User: A nanobody covers a strand, a helix face and neighbouring loops on a MoaD/ThiS family protein from Candidatus Heimdallarchaeota.

Target: MKIFVKVFATLRKKYPEVNDLNPLELDIDKDTTLAQLISKLGFEQEEVRIILVNGHKASLDDIIKEEMSIISLFPAVGGG

Starting binder: EVQLVESGGGLVQAGGSLRLSCAASGFTFRINNMYWYRQAPGKEREWVAAILVGGETRYADSVKGRFTISRDNSKNTVYLQMNSLKPEDTAVYYCNVLVRLSLLRYREYWGQGTQVTVSS

Folding the sequences together gives this model.
């Protein structure tokens, strides 16, 4: 299953080539949860505050169902 | 081509130990995080352990203190040492990696799995 992942702010340190026009392209298993996706990208769950799936807020236990979904990952803000 | 080959599974009595190995090829091993998953009969596949590029290890709560993930970059191999095994650890164990194919493109790969059976 192909999906696209955008990472924002401090999360871009691991993926400096990613931006709104150039997301990561991932070919992954159909039954992947958002928590598993975050881990596969090398992030701790605490590093990711907000997850959007096709523009809609999602939770860690959600499974990506649609081919070509756009996943947006936002960090905790403020050094804290 | 990318290949992950698990080995070391078998039948063991509760309280026993096994060491799983996953031999990797077809990608640059030392720059990739490596993962173990398992799937028990009739259940969804679940994450077990991770070892990150920097050497940090992470574990599911159900295996903390009993399982140890490690890697040997010179042999392109990741290991799972499983101690104090319980019948609920019975599953097919899979090695997993998300490999960088290009600047922005990644593909997930799975091994064929190795069966671990823990008898009571």
């Amino acid at each position: 299953m192909k999906i696209f992942v955008k990472v924002f702010a401090t999360l871009r340190k691991k993926y400096p080539e990613v931006n709104d026009l150039n997301p990561l392209e991932l070919d992954i298993d159909k039954d992947t949860t958002l928590a598993q996706l975050i881990s596969k990208l090398g992030f701790e769950q605490e590093e990711v505050r907000i997850i959007l799936v096709n523009g809609h807020k999602a939770s860690l236990d959600d499974i990506i169902k649609e081919e070509m979904s756009i996943i947006s990952l936002f960090p905790a803000v403020g050094g804290g | 081509e990318v290949q992950l080959v698990e080995s070391g599974g078998g039948l063991v009595q509760a309280g026993g130990s096994l060491r799983l190995s996953c031999a990797a090829s077809g990608f640059t091993f030392r720059i990739n995080n490596m993962y173990w998953y398992r799937q028990a009969p009739g259940k969804e596949r679940e994450w077990v352990a991770a070892i990150l590029v920097g050497g940090e290890t992470r574990y599911a709560d159900s295996v903390k203190g009993r399982f140890t993930i490690s890697r040997d970059n010179s042999k392109n191999t990741v290991y799972l040492q499983m101690n104090s095994l319980k019948p609920e650890d019975t599953a097919v164990y899979y090695c997993n990696v998300l490999v960088r194919l290009s600047l922005l493109r990644y593909r997930e790969y799975w091994g064929q799995g190795t069966q671990v059976t823990v008898s009571s």

How do they meet?

Expert: The binder's CDR3 pairs backbone to backbone with target Glu25 and Asp27, while CDR1, CDR3 and framework side chains gather around target Lys40 on the helix. Numbering runs sequentially along each chain, without an antibody scheme. Every structure and effect on binding here is computed, not measured.

User: What do p.Leu104Tyr and p.Arg105Tyr do together in CDR3?

Expert: They bring a large predicted loss, so the starting design remains the incumbent, the best so far. Binder Leu104 originally touches target Glu17, Val18 and Asn22, and binder Arg105 lies against target Glu25. The variant has no reliable placement, leaving its contacts and each mutation's share unknown.

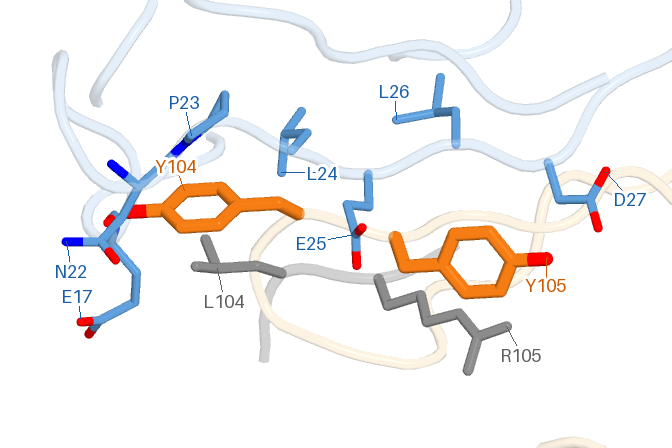
Mutations p.Leu104Tyr and p.Arg105Tyr are overlaid on the incumbent's pose, with old side chains gray, new ones orange and target residues, including Glu17 and Glu25, blue. Dashes in these pictures mark polar contacts in a single prediction; some don't hold up in repeat predictions, and the text doesn't count them.

User: And p.Asn96Trp, at the base of CDR3?

Expert: The calculation strongly disfavors it. Asparagine hydrogen-bonds to target Lys40, whereas tryptophan yields no dependable pose. Its bulk may crowd the space around that lysine.

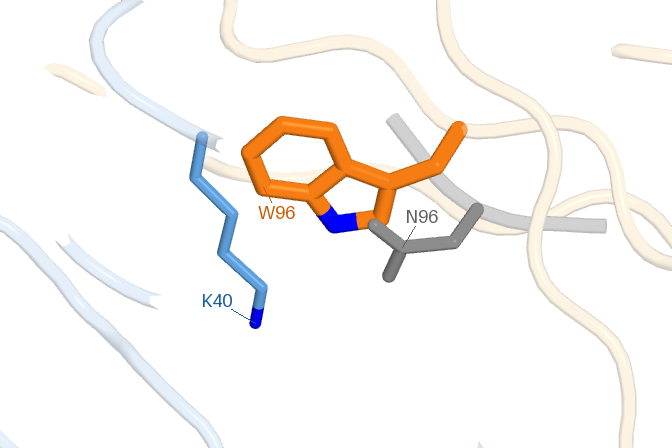
Mutation p.Asn96Trp appears with target Lys40.

User: How does p.Tyr35Lys in CDR1 fare?

Expert: It comes out far behind in the prediction. Tyrosine rests on target Ser39 and Lys40 and hydrogen-bonds to their backbone. With lysine the pose is uncertain, perhaps because a positive charge now sits beside target Lys40.

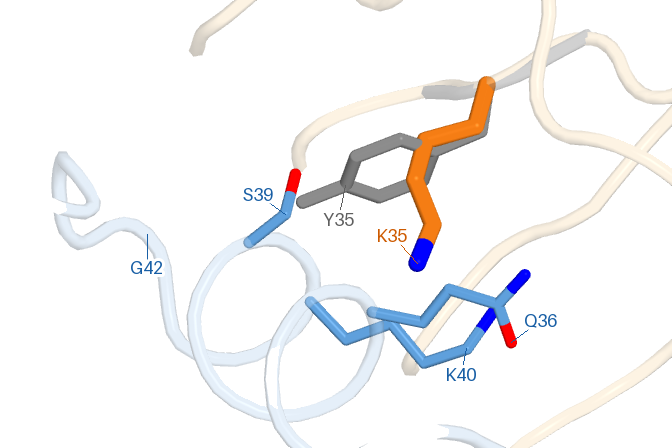
Mutation p.Tyr35Lys is overlaid on the incumbent's pose near target Ser39 and Lys40.

User: What about p.Arg107Lys in CDR3?

Expert: Predicted binding is essentially unchanged, and the incumbent stays. Either positive side chain lies against target Asp27 and forms a salt bridge with it.

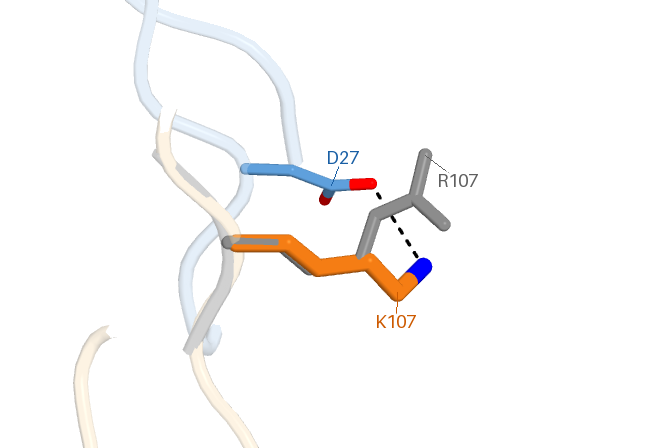
Mutation p.Arg107Lys is shown beside target Asp27.

User: Suppose a step combines p.Leu104His and p.Tyr106Asn in CDR3?

Expert: The pair is predicted to diminish binding sharply. Binder Tyr106 covers target Tyr15, Leu24 and Leu26, and binder Leu104 reaches target Val18. More polar replacements plausibly give up this hydrophobic packing, though the variant cannot be placed with confidence.

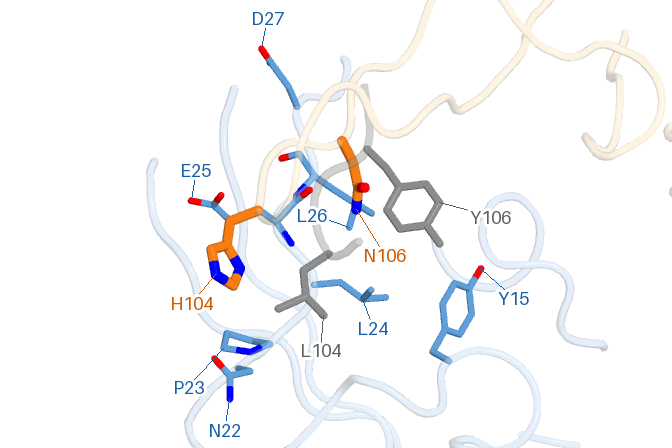
Mutations p.Leu104His and p.Tyr106Asn are overlaid on the incumbent's pose near target Tyr15, Leu24 and Leu26.

User: What happens with p.Tyr35His in CDR1?

Expert: It comes out ahead in the prediction and becomes the incumbent. Histidine still touches target Lys40 but gives up the tyrosine's backbone hydrogen bonds, and binder Asn96 loses its bond to that lysine. In exchange, binder Arg45, Trp47 and Leu52 gain contacts with target Gln36, Ser39 and Gly42, respectively. A smaller, mostly neutral ring may let this face settle closer.

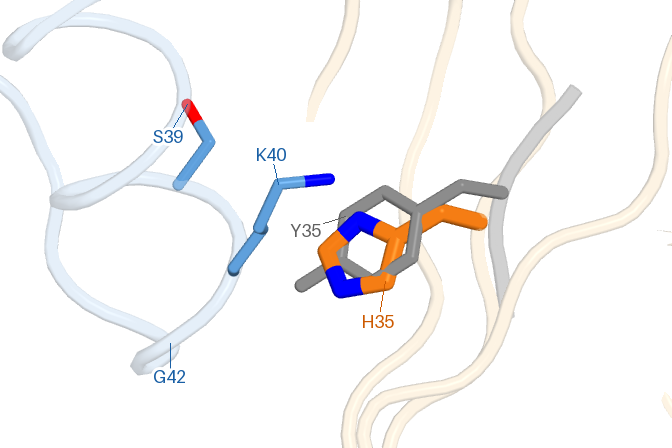
Mutation p.Tyr35His appears with target Ser39, Lys40 and Gly42.

User: And p.Arg58Gln in CDR2 with p.Leu104Pro in CDR3?

Expert: The prediction is about level, so neither is kept. Glutamine loses the arginine's salt bridge to target Glu44. Proline shifts its position's packing to target Pro23 and Glu25 while preserving the backbone bond. New hydrogen bonds elsewhere, including binder Trp110 to target Asp29, may compensate.

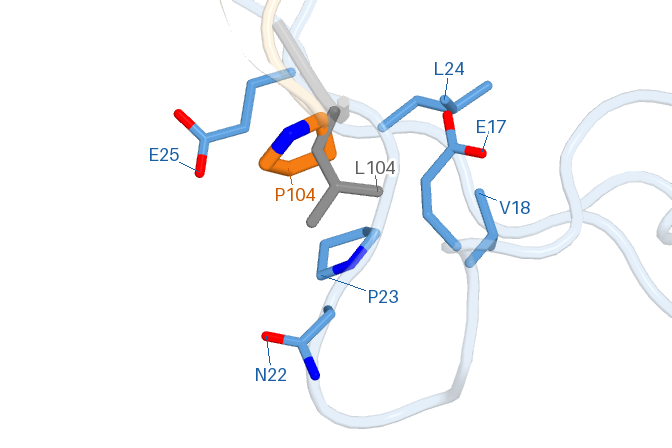
Mutation p.Leu104Pro is shown with target Glu17, Val18, Pro23 and Glu25.

User: How about p.Leu103Met and p.Arg105Trp in CDR3?

Expert: This step is disfavored by the calculation. Methionine touches target Glu17 as leucine does, but tryptophan cannot keep the salt bridge that the incumbent's Arg105 makes with target Glu25. The three contacts gained with binder His35 also vanish. Lost charge pairing may contribute, though neither mutation is isolated.

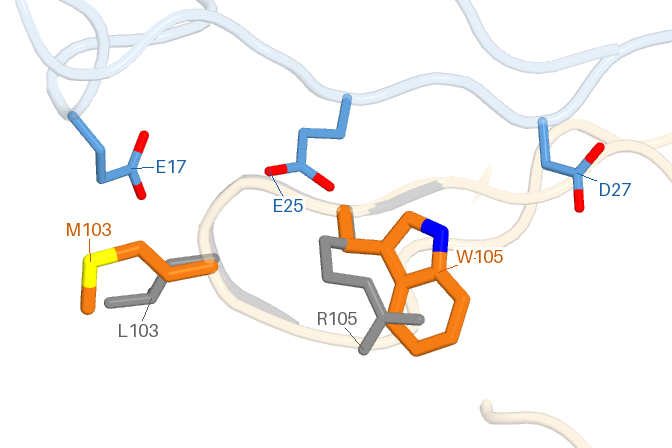
Mutations p.Leu103Met and p.Arg105Trp appear with target Glu17, Glu25 and Asp27.

User: What comes of p.Val99Ala with p.Arg107Lys, also in CDR3?

Expert: The result is a predicted gain, and both enter the incumbent. Neither valine nor alanine contacts the target steadily, and lysine touches target Asp27 without the former salt bridge. Binder Trp110 gains packing and a hydrogen bond with target Asp29, while contacts to target Gln36 drop away. Since the lysine alone is neutral on the starting design, alanine might help by reshaping the loop, but the contacts do not settle this.

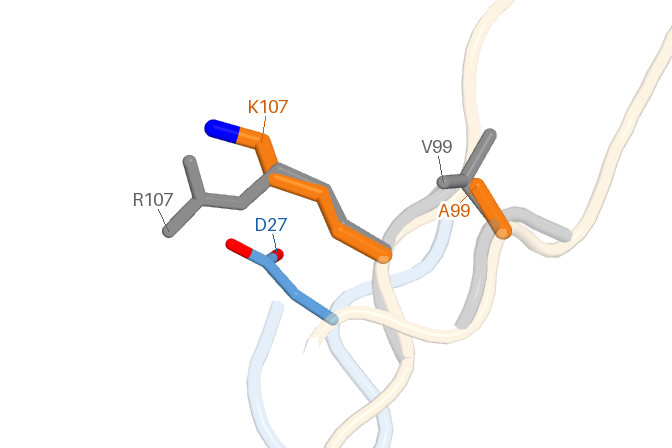
Mutations p.Val99Ala and p.Arg107Lys are shown with target Asp27.

User: What does p.Leu104Tyr do by itself?

Expert: It makes little predicted difference and is not retained. Tyrosine keeps the contacts with target Glu17 and Asn22 and the backbone bond to Glu25, but misses Val18. This tolerance suggests that the first step's loss involves its other mutation, the combination or the different background.

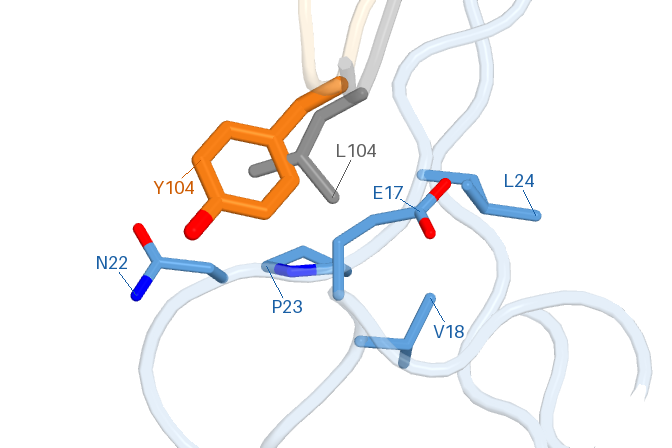
Mutation p.Leu104Tyr appears near target Glu17, Val18 and Asn22.

User: And p.Arg58His in CDR2 with p.Lys107Arg in CDR3?

Expert: Together they are predicted to boost binding, and both carry forward. Histidine gives up the salt bridge to target Glu44 and lies against both Phe43 and Glu44, while the restored arginine regains its bridge to target Asp27. Binder Glu56 also pairs with target Lys14, possibly helped by the removal of a nearby positive charge. The credit cannot be divided between the mutations.

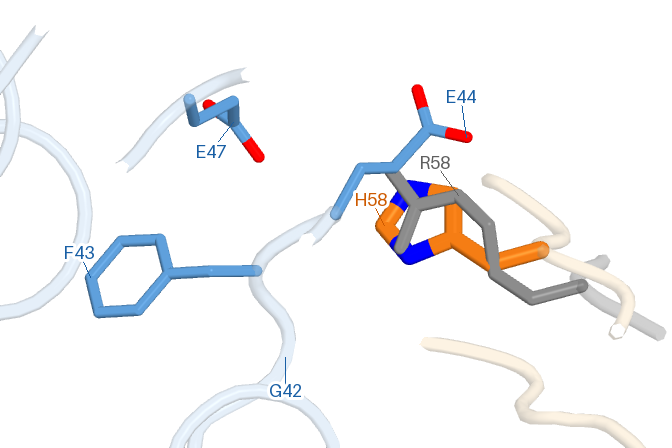
Mutation p.Arg58His is shown with target Gly42, Phe43 and Glu44.

User: How does p.Tyr106Leu in CDR3 compare?

Expert: It falls far behind the incumbent in the prediction. Leucine preserves the backbone bonds and the contacts with target Leu24 and Leu26, but does not reach target Tyr15. Packing on target Val18 and Phe43 is lost elsewhere. This patch seems to need the reach of an aromatic ring as well as hydrophobicity.

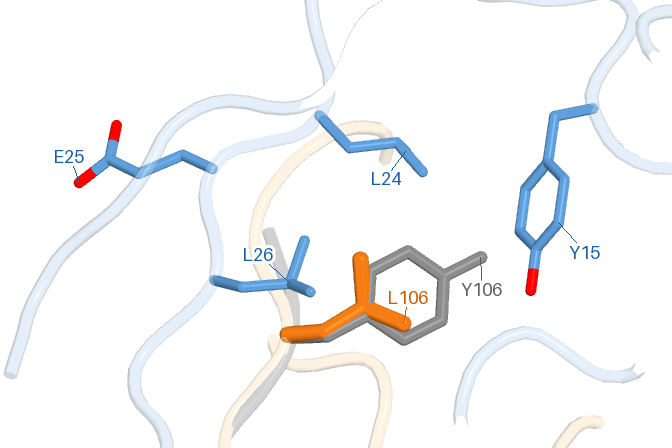
Mutation p.Tyr106Leu appears with target Tyr15, Leu24 and Leu26.

User: What about p.Asn33Arg in CDR1?

Expert: It is heavily disfavored by the calculation. Asparagine only grazes target Tyr15, Leu41 and Gly42, whereas arginine hydrogen-bonds to the first and leans on the second. However, binder Leu52, Glu56 and His58 lose their contacts with target Gly42, Lys14 and Phe43, suggesting that the longer side chain displaces CDR2.

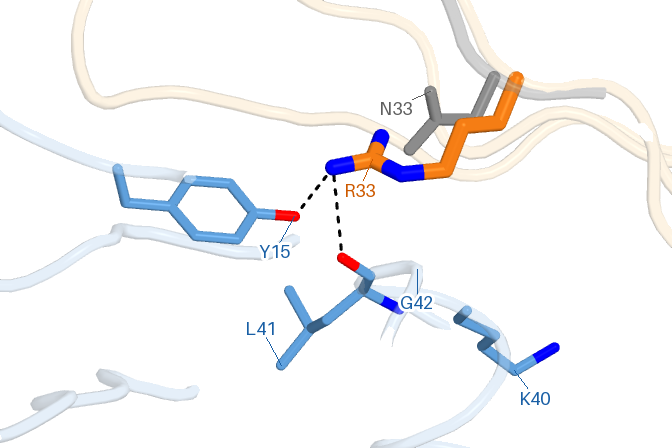
Mutation p.Asn33Arg is shown near target Tyr15, Leu41 and Gly42.

User: And p.Glu108Ile in CDR3?

Expert: A large predicted loss follows. Glutamate forms a salt bridge with target Lys40 and hydrogen-bonds to the backbone of target Asp29, apparently outweighing the nearness of that aspartate's negative charge. An isoleucine side chain can do neither, and the variant has no trustworthy pose.

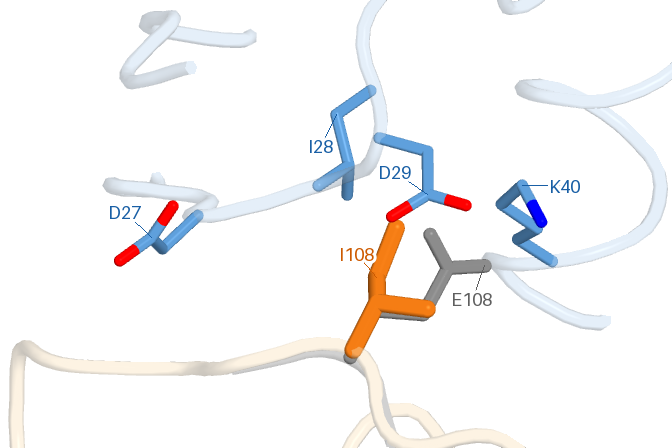
Mutation p.Glu108Ile is overlaid on the incumbent's pose near target Ile28, Asp29 and Lys40.

User: What does p.Arg105Tyr do by itself?

Expert: It is predicted to diminish binding. Tyrosine still touches target Glu25 and adds a hydrogen bond to target Asp27, but the salt bridge goes, along with packing elsewhere on target Val18 and Phe43. As with tryptophan, a ring seems a poor substitute for positive charge beside this acidic strand.

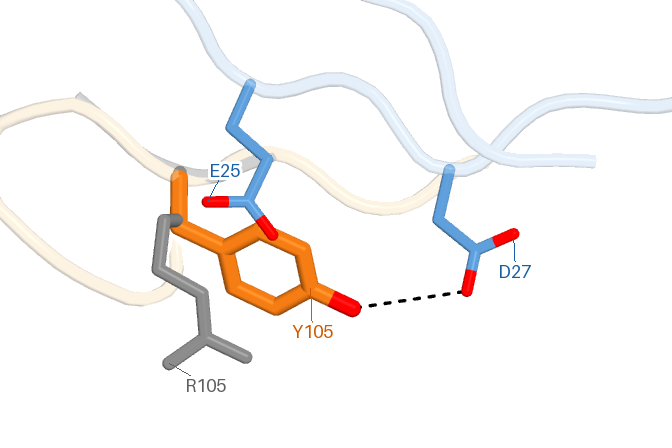
Mutation p.Arg105Tyr appears with target Glu25 and Asp27.

User: How do p.Leu52Met in CDR2 and p.Leu103Ile in CDR3 fare?

Expert: They come out far behind in the prediction. Each keeps its partner, target Gly42 and Glu17 respectively, so the local contacts do not explain the drop. Elsewhere, salt bridges to target Asp29 and Lys14 and packing on target Phe43 disappear, hinting at a wider shift.

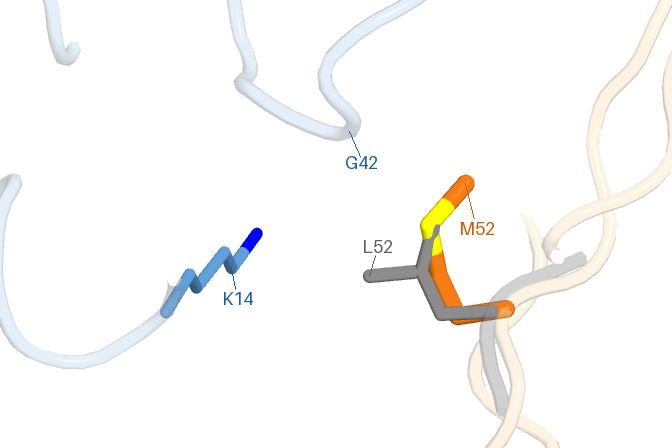
Mutation p.Leu52Met is shown with target Lys14 and Gly42.

User: Which design leads overall, and what does this target want?

Expert: The incumbent carrying p.Tyr35His, p.Arg58His and p.Val99Ala leads, with a large predicted gain over the start.

Its sequence: EVQLVESGGGLVQAGGSLRLSCAASGFTFRINNMHWYRQAPGKEREWVAAILVGGETHYADSVKGRFTISRDNSKNTVYLQMNSLKPEDTAVYYCNVLARLSLLRYREYWGQGTQVTVSS

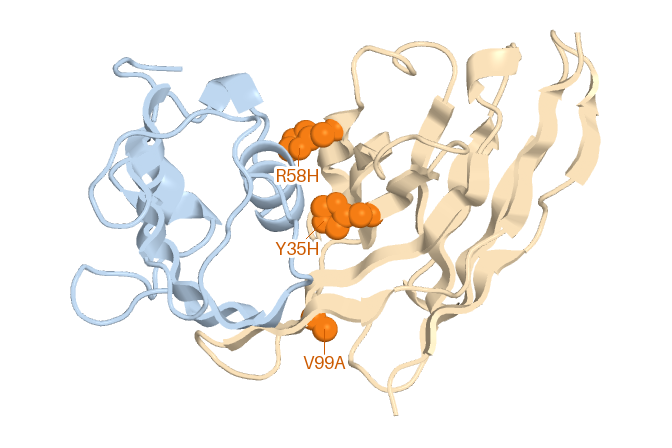
The whole final complex shows the target in pale blue, the binder in pale orange and the side chains that differ from the start as orange spheres.

The predictions favor a CDR3 whose backbone pairs with the target strand through binder positions 104, 106 and 108. They prefer an aromatic tyrosine at 106 over target Tyr15, Leu24 and Leu26, and glutamate at 108 for target Lys40. Positive side chains at binder 105 and 107 suit target Glu25 and Asp27, while binder 104 tolerates some variety. Compact histidine is favored at binder 35, and the leading design also has His58 and Ala99, though each arrives with another mutation.

The calculations argue against tryptophan at binder 96, long positive side chains at 33 or 35, aromatics at 105, and changing Leu52 and Leu103 together to methionine and isoleucine. An added local contact appears to be worth little when it costs contacts across the rest of the interface.